Substitutions in a minibinder against cytochrome c

The target is cytochrome c from Sphingomonadales, possibly a single domain of it: MKKMLILAALVGLTASPAQAEHWDVIGTKLKDTCPIGKYMAIVKDFNQWGRSYGYTATILTPIQDQDQTMFWWIGKTENAAKFGAAWDAWRDGLSDPNSTPAKLQARFADCATNHSRSGYDAW

The starting minibinder is: HHYYYSFYDYFKPQALREADRILAADAKAGKSPEATARDILDTVSSGPGGMTLDEVKRFLREYVREGKASPEVQRAIRELIRQ

The two are predicted to dock like this:
Amino acid sequence: MKKMLILAALVGLTASPAQAEHWDVIGTKLKDTCPIGKYMAIVKDFNQWGRSYGYTATILTPIQDQDQTMFWWIGKTENAAKFGAAWDAWRDGLSDPNSTPAKLQARFADCATNHSRSGYDAW
Amino acid sequence: HHYYYSFYDYFKPQALREADRILAADAKAGKSPEATARDILDTVSSGPGGMTLDEVKRFLREYVREGKASPEVQRAIRELIRQ
Repeated sequence: MKKMLILAALVGLTASPAQAEHWDVIGTKLKDTCPIGKYMAIVKDFNQWGRSYGYTATILTPIQDQDQTMFWWIGKTENAAKFGAAWDAWRDGLSDPNSTPAKLQARFADCATNHSRSGYDAW
Repeated sequence: HHYYYSFYDYFKPQALREADRILAADAKAGKSPEATARDILDTVSSGPGGMTLDEVKRFLREYVREGKASPEVQRAIRELIRQ
């Protein structure tokens, strides 16, 4: 009882510094054979997988941009460590050809090519 | 955190595993050197864990230097990244 109350009080009084949300930003172009609807179906299925790992992708299609053919993948995780864990789960899955990551990777490879990539802390 | 300067090194281990897997699988399937080079590039440069085209060209130049690929596949890779 007293130990648990002391631990609860200490935890309640000690605040960890906030960690920035991590943004995994990928500039992507679709192959000529892949309409946006096909790409968005792949993204939807990816988000079903990524939910278990705290990774969610949002796709930015250009309204006003220098390059109207570039789509932006905005992958968000709670922090950079969560991004690393989601990435490790993706890579581990790729070693099994029957896994969800392996099946998604094949669909991405038929549809889109990465042109740029950046990681950001978002405050 | 330091992801901006190390994305290449961060993603390279996966790219190596995928390239090695494709090299072996495509050789077993009897695919041409050109098809093998294309399969490696397409797989390494796509999806949420894939490299960008500039990163993949750097990766493939280094992969050729490792000497795992046959001379025919090495030549196909060099031709592909020249484009």

None of these binders has been made or assayed, and all structures and effects on binding are predictions.

Design 1. The binder receives p.Glu18Lys in its first helix and p.Ser46Thr in a loop, and comes out behind the starting sequence in the prediction. The substitutions reverse a charge and add a methyl branch. Neither sequence settles reliably on the target, so contacts cannot explain the difference. The starting sequence remains the parent sequence, on which the next design is built.

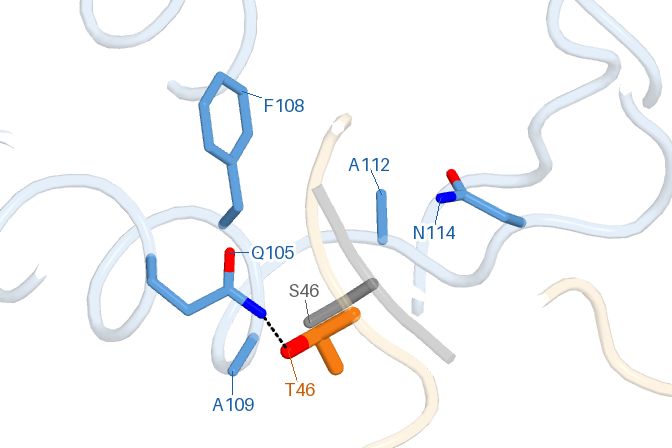
The binder's p.Ser46Thr is shown with target Gln105, Phe108 and Ala109, with the old side chain in gray, the new one in orange and target residues in blue. Dashes in these pictures mark polar contacts in a single prediction; the text goes by what most predictions agree on, which may be fewer bonds.

Design 2. Pairing p.Phe7Leu with p.Glu18Lys, both in the first helix, is expected to reduce affinity. An aromatic ring gives way to a smaller aliphatic group, but the binder's placement is again too uncertain to interpret. The lysine is common to both designs so far, though it is never tried alone.

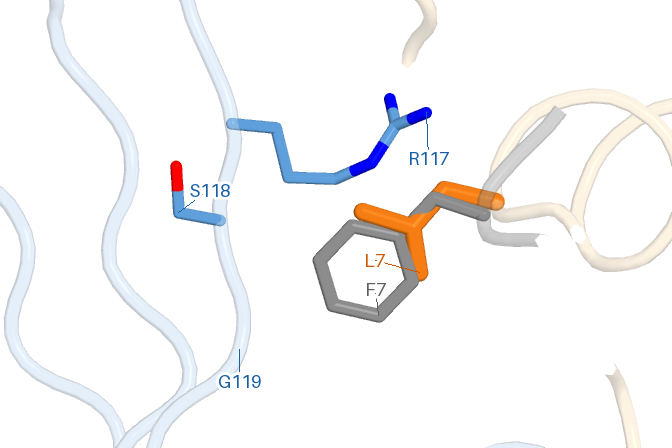
The binder's p.Phe7Leu is shown with target Arg117, Ser118 and Gly119.

Design 3. With p.Tyr10Lys and p.Ser46Phe, the binder falls behind the parent sequence in the prediction. The first helix trades a ring for a positive charge, and the loop gains a bulky hydrophobic group. There is still no dependable model of the complex to explain the result.

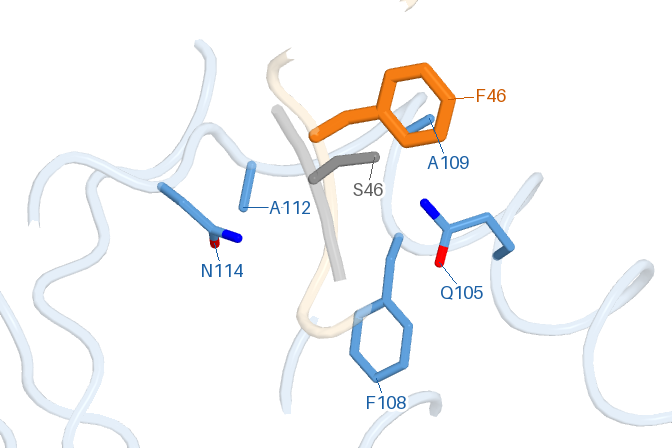
The binder's p.Ser46Phe is shown with target Gln105, Phe108 and Ala109.

Design 4. The substitutions p.Arg17Lys and p.Ser46Ala are expected to enhance affinity, and the binder now takes up a well-defined position. Its Ala46 rests against Gln105 and Ala109 in a target helix, while its Lys17 makes no lasting contact. This suggests that a small nonpolar group suits the close approach to that helix, although the lysine could contribute indirectly. This design becomes the parent sequence.

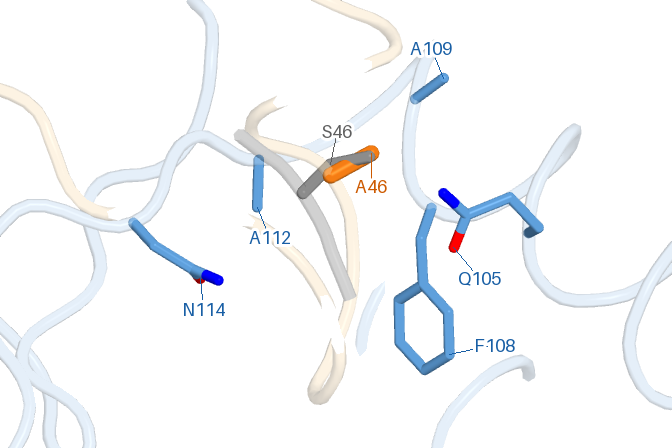
The binder's p.Ser46Ala is shown with target Gln105, Phe108 and Ala109.

Design 5. Combining p.Gln14Met in the first helix with p.Val56Ala in the third puts the binder far ahead in the prediction. Binder Gln14 lay against target Leu94, whereas methionine also reaches Trp87 and Arg91. Its flexible, nonpolar chain plausibly fits this helical surface better than an amide does. Binder position 56 has no persistent contact either way, but an indirect effect is possible. Elsewhere, the backbone of binder Ala46 gains a hydrogen bond to target Gln105, while binder Phe7 leaves target Phe83 and binder Tyr10 loses its backbone hydrogen bond to target Arg91. Both substitutions enter the parent sequence.

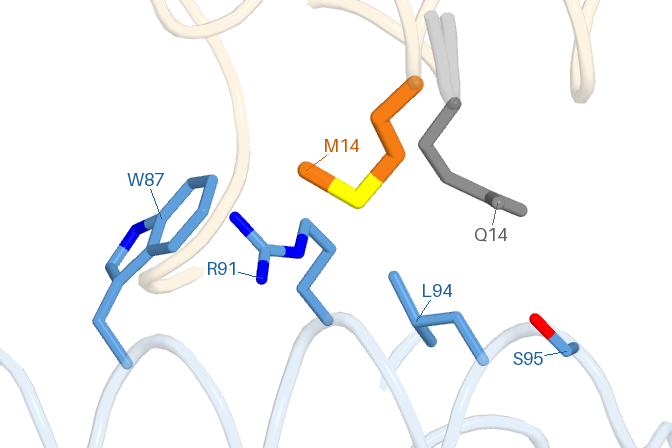
The binder's p.Gln14Met is shown with target Trp87, Arg91, Leu94 and Ser95.

Design 6. The loop substitutions p.Gly47Glu and p.Pro48Val are expected to reduce affinity sharply. In the parent sequence, the backbone of Gly47 hydrogen-bonds to target Asn114. Binder Pro48 nestles among target Phe46, Trp73, Trp90 and Phe108, with a backbone hydrogen bond to target Arg117. The variant has no reliable placement. Glycine permits unusual backbone angles and proline restricts them, so replacing both may undo the shape that fits this aromatic pocket.

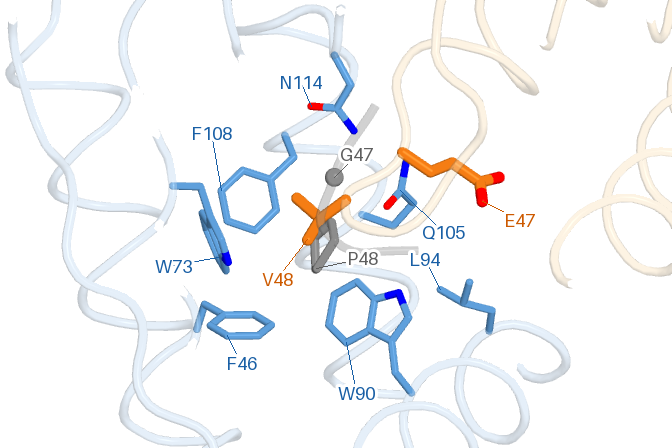
The binder's p.Gly47Glu and p.Pro48Val are shown with target Phe46, Trp73, Trp90, Phe108 and Asn114.

Design 7. The binder carrying p.Ala46Glu and p.Leu53Gln comes out far behind in the prediction, and its position on the target becomes uncertain. In the parent sequence, Ala46 fits against target Phe108 and Ala109. Binder Leu53, in the third helix, lies on target Thr113 and pairs backbone to backbone with target Asn114. Both substitutions put polar groups where nonpolar ones met the target, and either could be responsible.

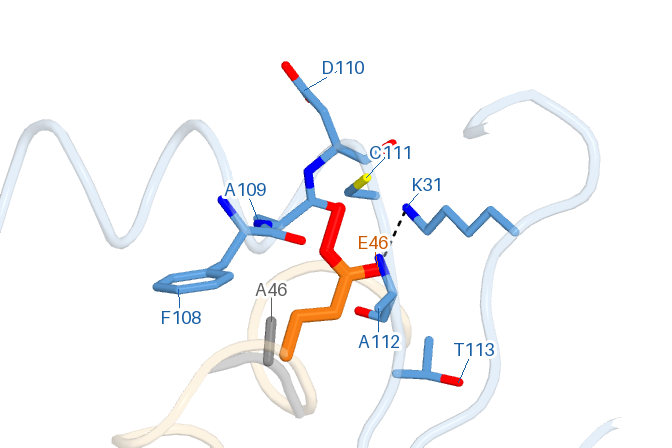
The binder's p.Ala46Glu is shown with target Lys31, Phe108, Ala109 and Ala112.

Design 8. Introducing p.Ser45Gln and p.Ala46Leu brings a large expected reduction in affinity. Binder Ser45, at the end of the second helix, had shared a backbone-to-backbone hydrogen bond with target Asn114, but the variant cannot be placed with confidence. Leucine keeps position 46 nonpolar, so added bulk at one or both positions is a likely problem where the chains lie so close.

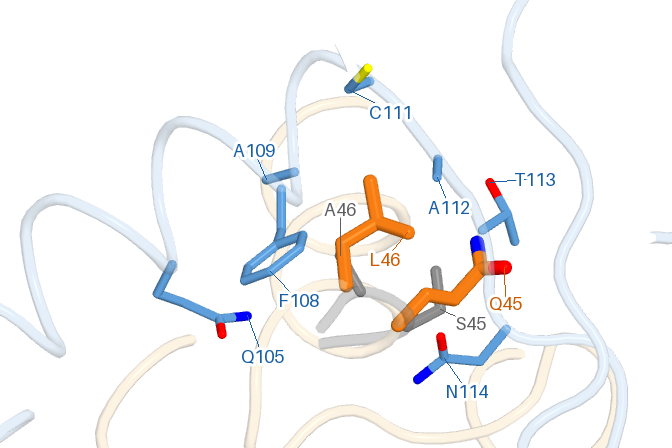
The binder's p.Ser45Gln and p.Ala46Leu, laid onto the earlier design's pose, are shown with target Gln105, Phe108, Ala109 and Asn114.

Design 9. With p.Tyr3Gly and p.Phe7Leu, the binder comes out about level with the parent sequence in the prediction. Position 3, near the binder's amino terminus, has no sustained target contact as either residue. Binder Phe7 leans on target Arg117, which leucine only grazes. That ring contact therefore seems to matter little in this setting. Neither substitution is kept.

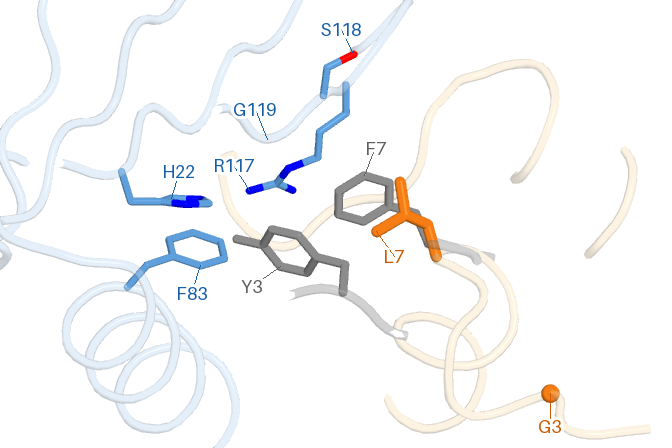
The binder's p.Tyr3Gly and p.Phe7Leu are shown with target His22, Phe83 and Arg117.

Design 10. The pair p.Tyr3Glu and p.Pro48Leu is expected to reduce affinity. Binder position 3 still has no stable contact. Binder Leu48 keeps the backbone hydrogen bond to target Arg117 and the contacts with target Phe46 and Trp90, but exchanges Trp73 and Phe108 for Tyr55 and Trp87. Hydrophobic character alone appears insufficient, and proline's compact, rigid ring may fit the pocket better.

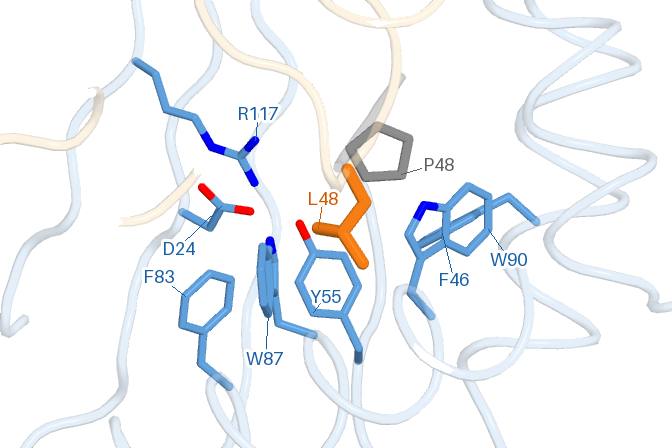
The binder's p.Pro48Leu is shown with target Phe46, Tyr55, Trp87, Trp90 and Arg117.

Design 11. Together, p.Ser45Asn and p.Gly49Phe leave the binder behind in the prediction. Binder Asn45 meets target Thr113 and hydrogen-bonds with target Asn114, though without serine's backbone-to-backbone pairing. Binder Gly49 only brushed the target, whereas phenylalanine presses against its Phe46, Tyr55, Phe83, Ala86, Trp87 and Trp90. Meanwhile, binder Ala46 and Gly50 lose their backbone hydrogen bonds to target Gln105 and Asn114, respectively. The extra packing may come at the cost of displacing the loop.

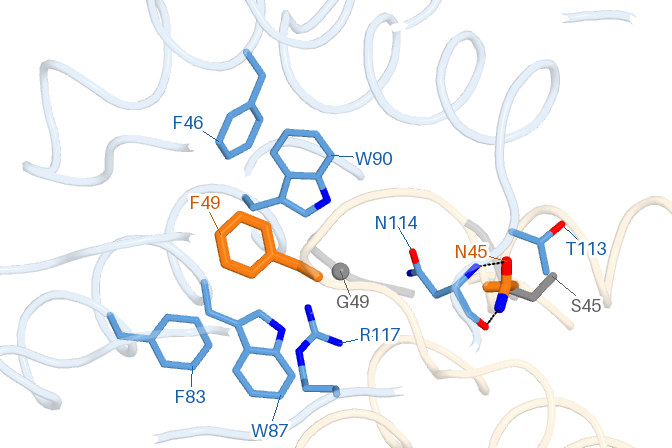
The binder's p.Ser45Asn and p.Gly49Phe are shown with target Phe46, Phe83, Trp87, Trp90 and Asn114.

Design 12. In the second helix, p.Thr43Ala and p.Ser45Val are expected to reduce affinity. Binder Ala43 retains the backbone hydrogen bond to target Gln105. Binder Val45 keeps the backbone pairing with target Asn114, adds another hydrogen bond to it and touches target Thr113. These contacts do not account for the setback. Serine and threonine can stabilize helix ends through their hydroxyls, so the cost may lie within the binder.

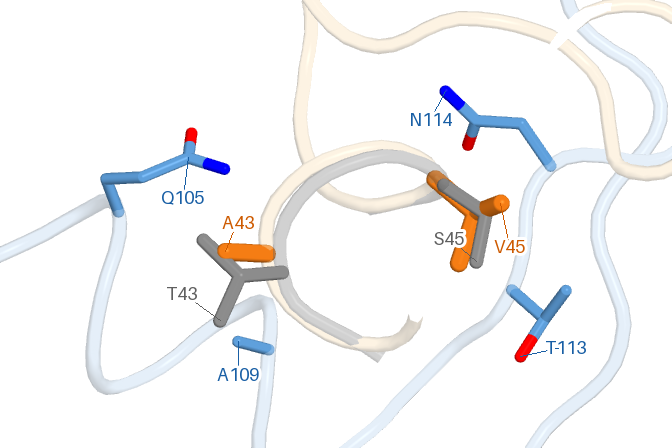
The binder's p.Thr43Ala and p.Ser45Val are shown with target Gln105, Ala109, Thr113 and Asn114.

Design 13. The prediction places p.Thr43Gln with p.Pro48Glu far behind the parent sequence. Binder Gln43 preserves the backbone hydrogen bond to target Gln105, and binder Asp42 gains contact with target Ala109. Binder Glu48 forms a salt bridge with target Arg117, but it also approaches the negatively charged target Asp24 and lacks proline's contacts with target Trp90 and Phe108. Repulsion and the cost of placing a charge among aromatic rings probably outweigh the salt bridge.

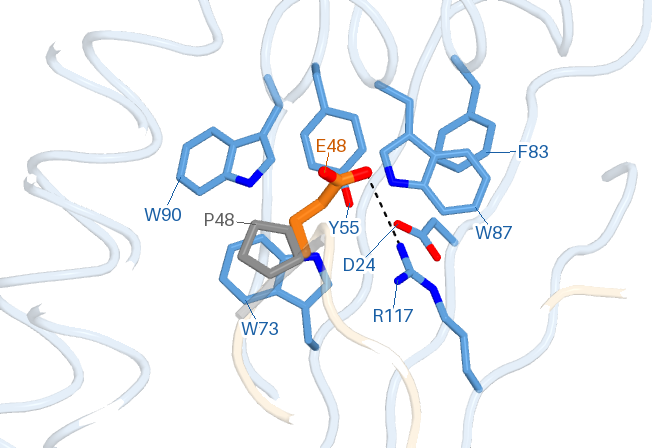
The binder's p.Pro48Glu is shown with target Asp24, Tyr55, Trp73, Trp90 and Arg117.

Design 14. A steep reduction in affinity is expected from p.Ala46Asn and p.Gly47Ala. The original residues anchored the binder's loop to target Gln105 and Asn114 through backbone hydrogen bonds, and the variant no longer docks in a dependable way. Both replacements are modest in size, which suggests that this turn has little spare room, needs glycine's flexibility, or both.

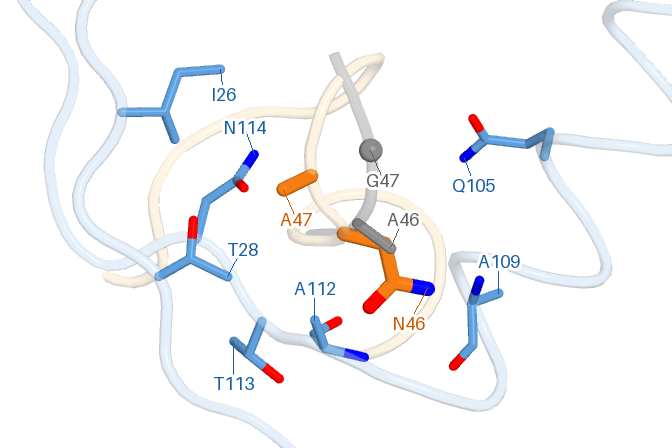
The binder's p.Ala46Asn and p.Gly47Ala are shown with target Gln105, Ala109, Thr113 and Asn114.

Design 15. With p.Glu18Leu and p.Thr52Ile, the binder comes out ahead in the prediction. Binder position 18 only skims target Leu94 as either residue. In the loop, binder Thr52 lay along His115 and Ser116 of a target strand, and isoleucine extends that contact to Asn114, plausibly by offering more nonpolar surface with the same branching. Binder Tyr10 gains hydrogen bonds to target Arg91 and the backbone of Asp88, and binder Phe11 shifts from target Trp87 to Arg91. Binder Gly50 loses its hydrogen bond to target Asn114. The benefit cannot be divided between the substitutions, and both pass into the parent sequence.

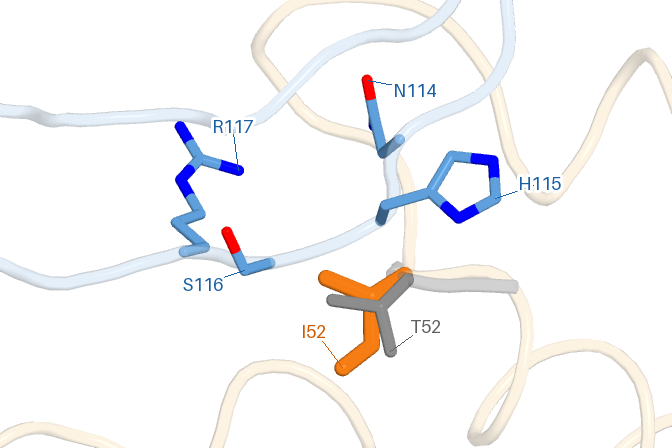
The binder's p.Thr52Ile is shown with target Asn114, His115, Ser116 and Arg117.

Design 16. Making p.Arg21Gln and p.Asp42Ala is expected to reduce affinity. Binder Arg21 hydrogen-bonds to the backbone of target Leu94 and Ser95 at a helix end and rests on target Pro97, whereas the shorter glutamine scarcely reaches Leu94 and Ser95. Binder Ala42 stays against target Ala109 but cannot form aspartate's salt bridge with target Lys31. Binder Tyr10 also loses its bond to the target Asp88 backbone. Both charged residues seem well matched to their partners, and either loss could matter.

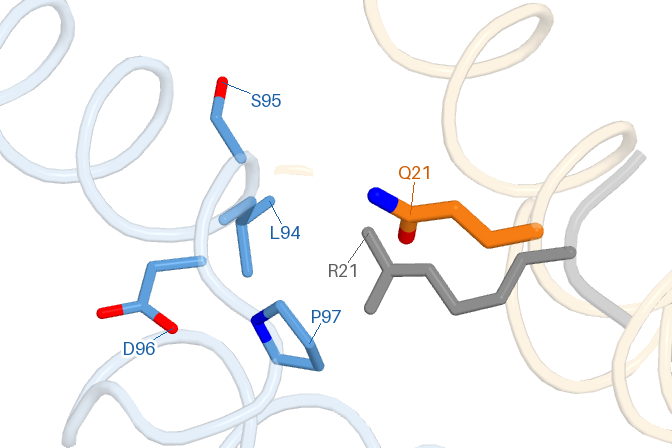
The binder's p.Arg21Gln is shown with target Leu94, Ser95, Asp96 and Pro97.

Design 17. The combination of p.Phe11Leu and p.Met51Phe finishes far behind in the prediction. Binder Phe11 covers target Arg91 and Leu94, while leucine meets Trp87 instead, and binder Tyr10 loses its bond to the target Asp88 backbone. Binder position 51 keeps its backbone hydrogen bond to target Asn114, and Gly50 regains one. Poorer seating of the first helix is a plausible cause, although a rigid ring at position 51 could also disturb the loop.

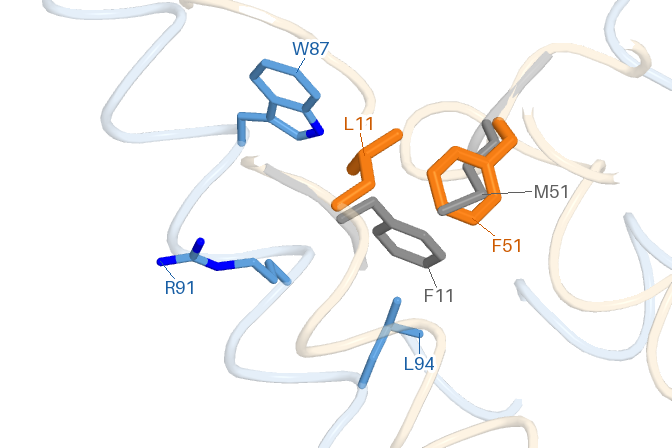
The binder's p.Phe11Leu and p.Met51Phe are shown with target Trp87, Arg91 and Leu94.

Design 18. The substitutions p.Gly47Ala and p.Leu53Gln are expected to reduce affinity greatly. Binder Ala47 lacks glycine's backbone hydrogen bond to target Asn114, and binder Ser45 loses its pairing with that residue too. Binder Gln53 preserves leucine's contacts and adds target His115. The lost hydrogen bonds point toward position 47, but each substitution has now appeared in two strongly unfavorable pairs without being tried alone.

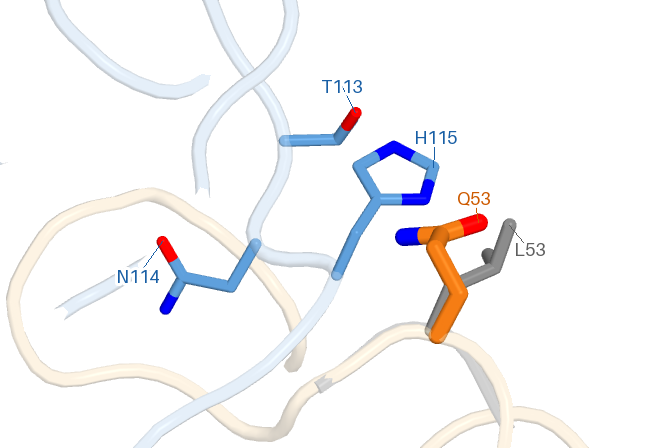
The binder's p.Leu53Gln is shown with target Thr113, Asn114 and His115.

The best binder overall is design 15, which comes out far ahead of the starting sequence in the prediction and has a confidently modelled interface. It carries p.Gln14Met, p.Arg17Lys, p.Glu18Leu, p.Ser46Ala, p.Thr52Ile and p.Val56Ala.

Its sequence is: HHYYYSFYDYFKPMALKLADRILAADAKAGKSPEATARDILDTVSAGPGGMILDEAKRFLREYVREGKASPEVQRAIRELIRQ

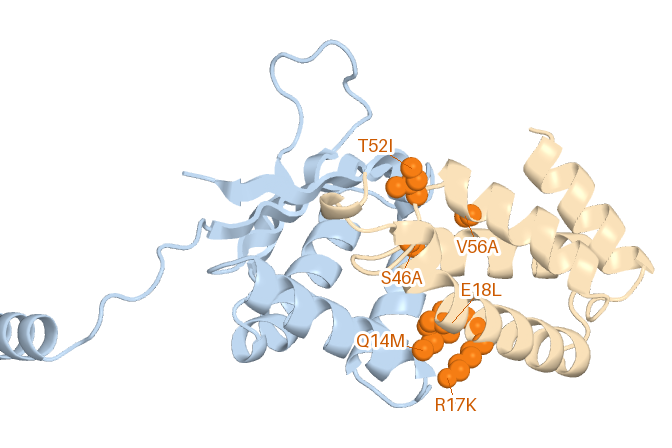
The whole final complex is shown with the target in pale blue, the binder in pale orange and the side chains that differ from the start as orange spheres.

Against this target, the predictions favor a compact binder loop that fits the aromatic pocket and hydrogen-bonds through its backbone. Binder Ala46 supplies a small nonpolar group against target Phe108 and Ala109, and binder Pro48 sits among target Phe46, Trp73, Trp90 and Phe108. The backbones of binder Ser45, Gly47, Met51 and Leu53 hold target Asn114, while those of Thr43 and Ala46 hold target Gln105. Branched nonpolar side chains at binder positions 52 and 53 cover the target strand from Thr113 to Ser116.

Along the binder's first helix, the predictions favor aromatic Tyr10 and Phe11 and a flexible, nonpolar Met14 against the target helix bearing Trp87, Arg91 and Leu94. They also favor a long hydrogen-bond donor at binder position 21, reaching the backbone of target Leu94 and Ser95, and an acid at binder position 42, facing target Lys31. Binder positions 3 and 7 appear more tolerant.

The changes to avoid are added bulk at binder positions 45 to 47 and 49, replacement of Pro48, especially by an acid near target Asp24, and probably a polar residue at position 53. Because every substitution comes paired with another, these preferences are inferences, but they consistently put the fit of the loop ahead of extra side-chain contact.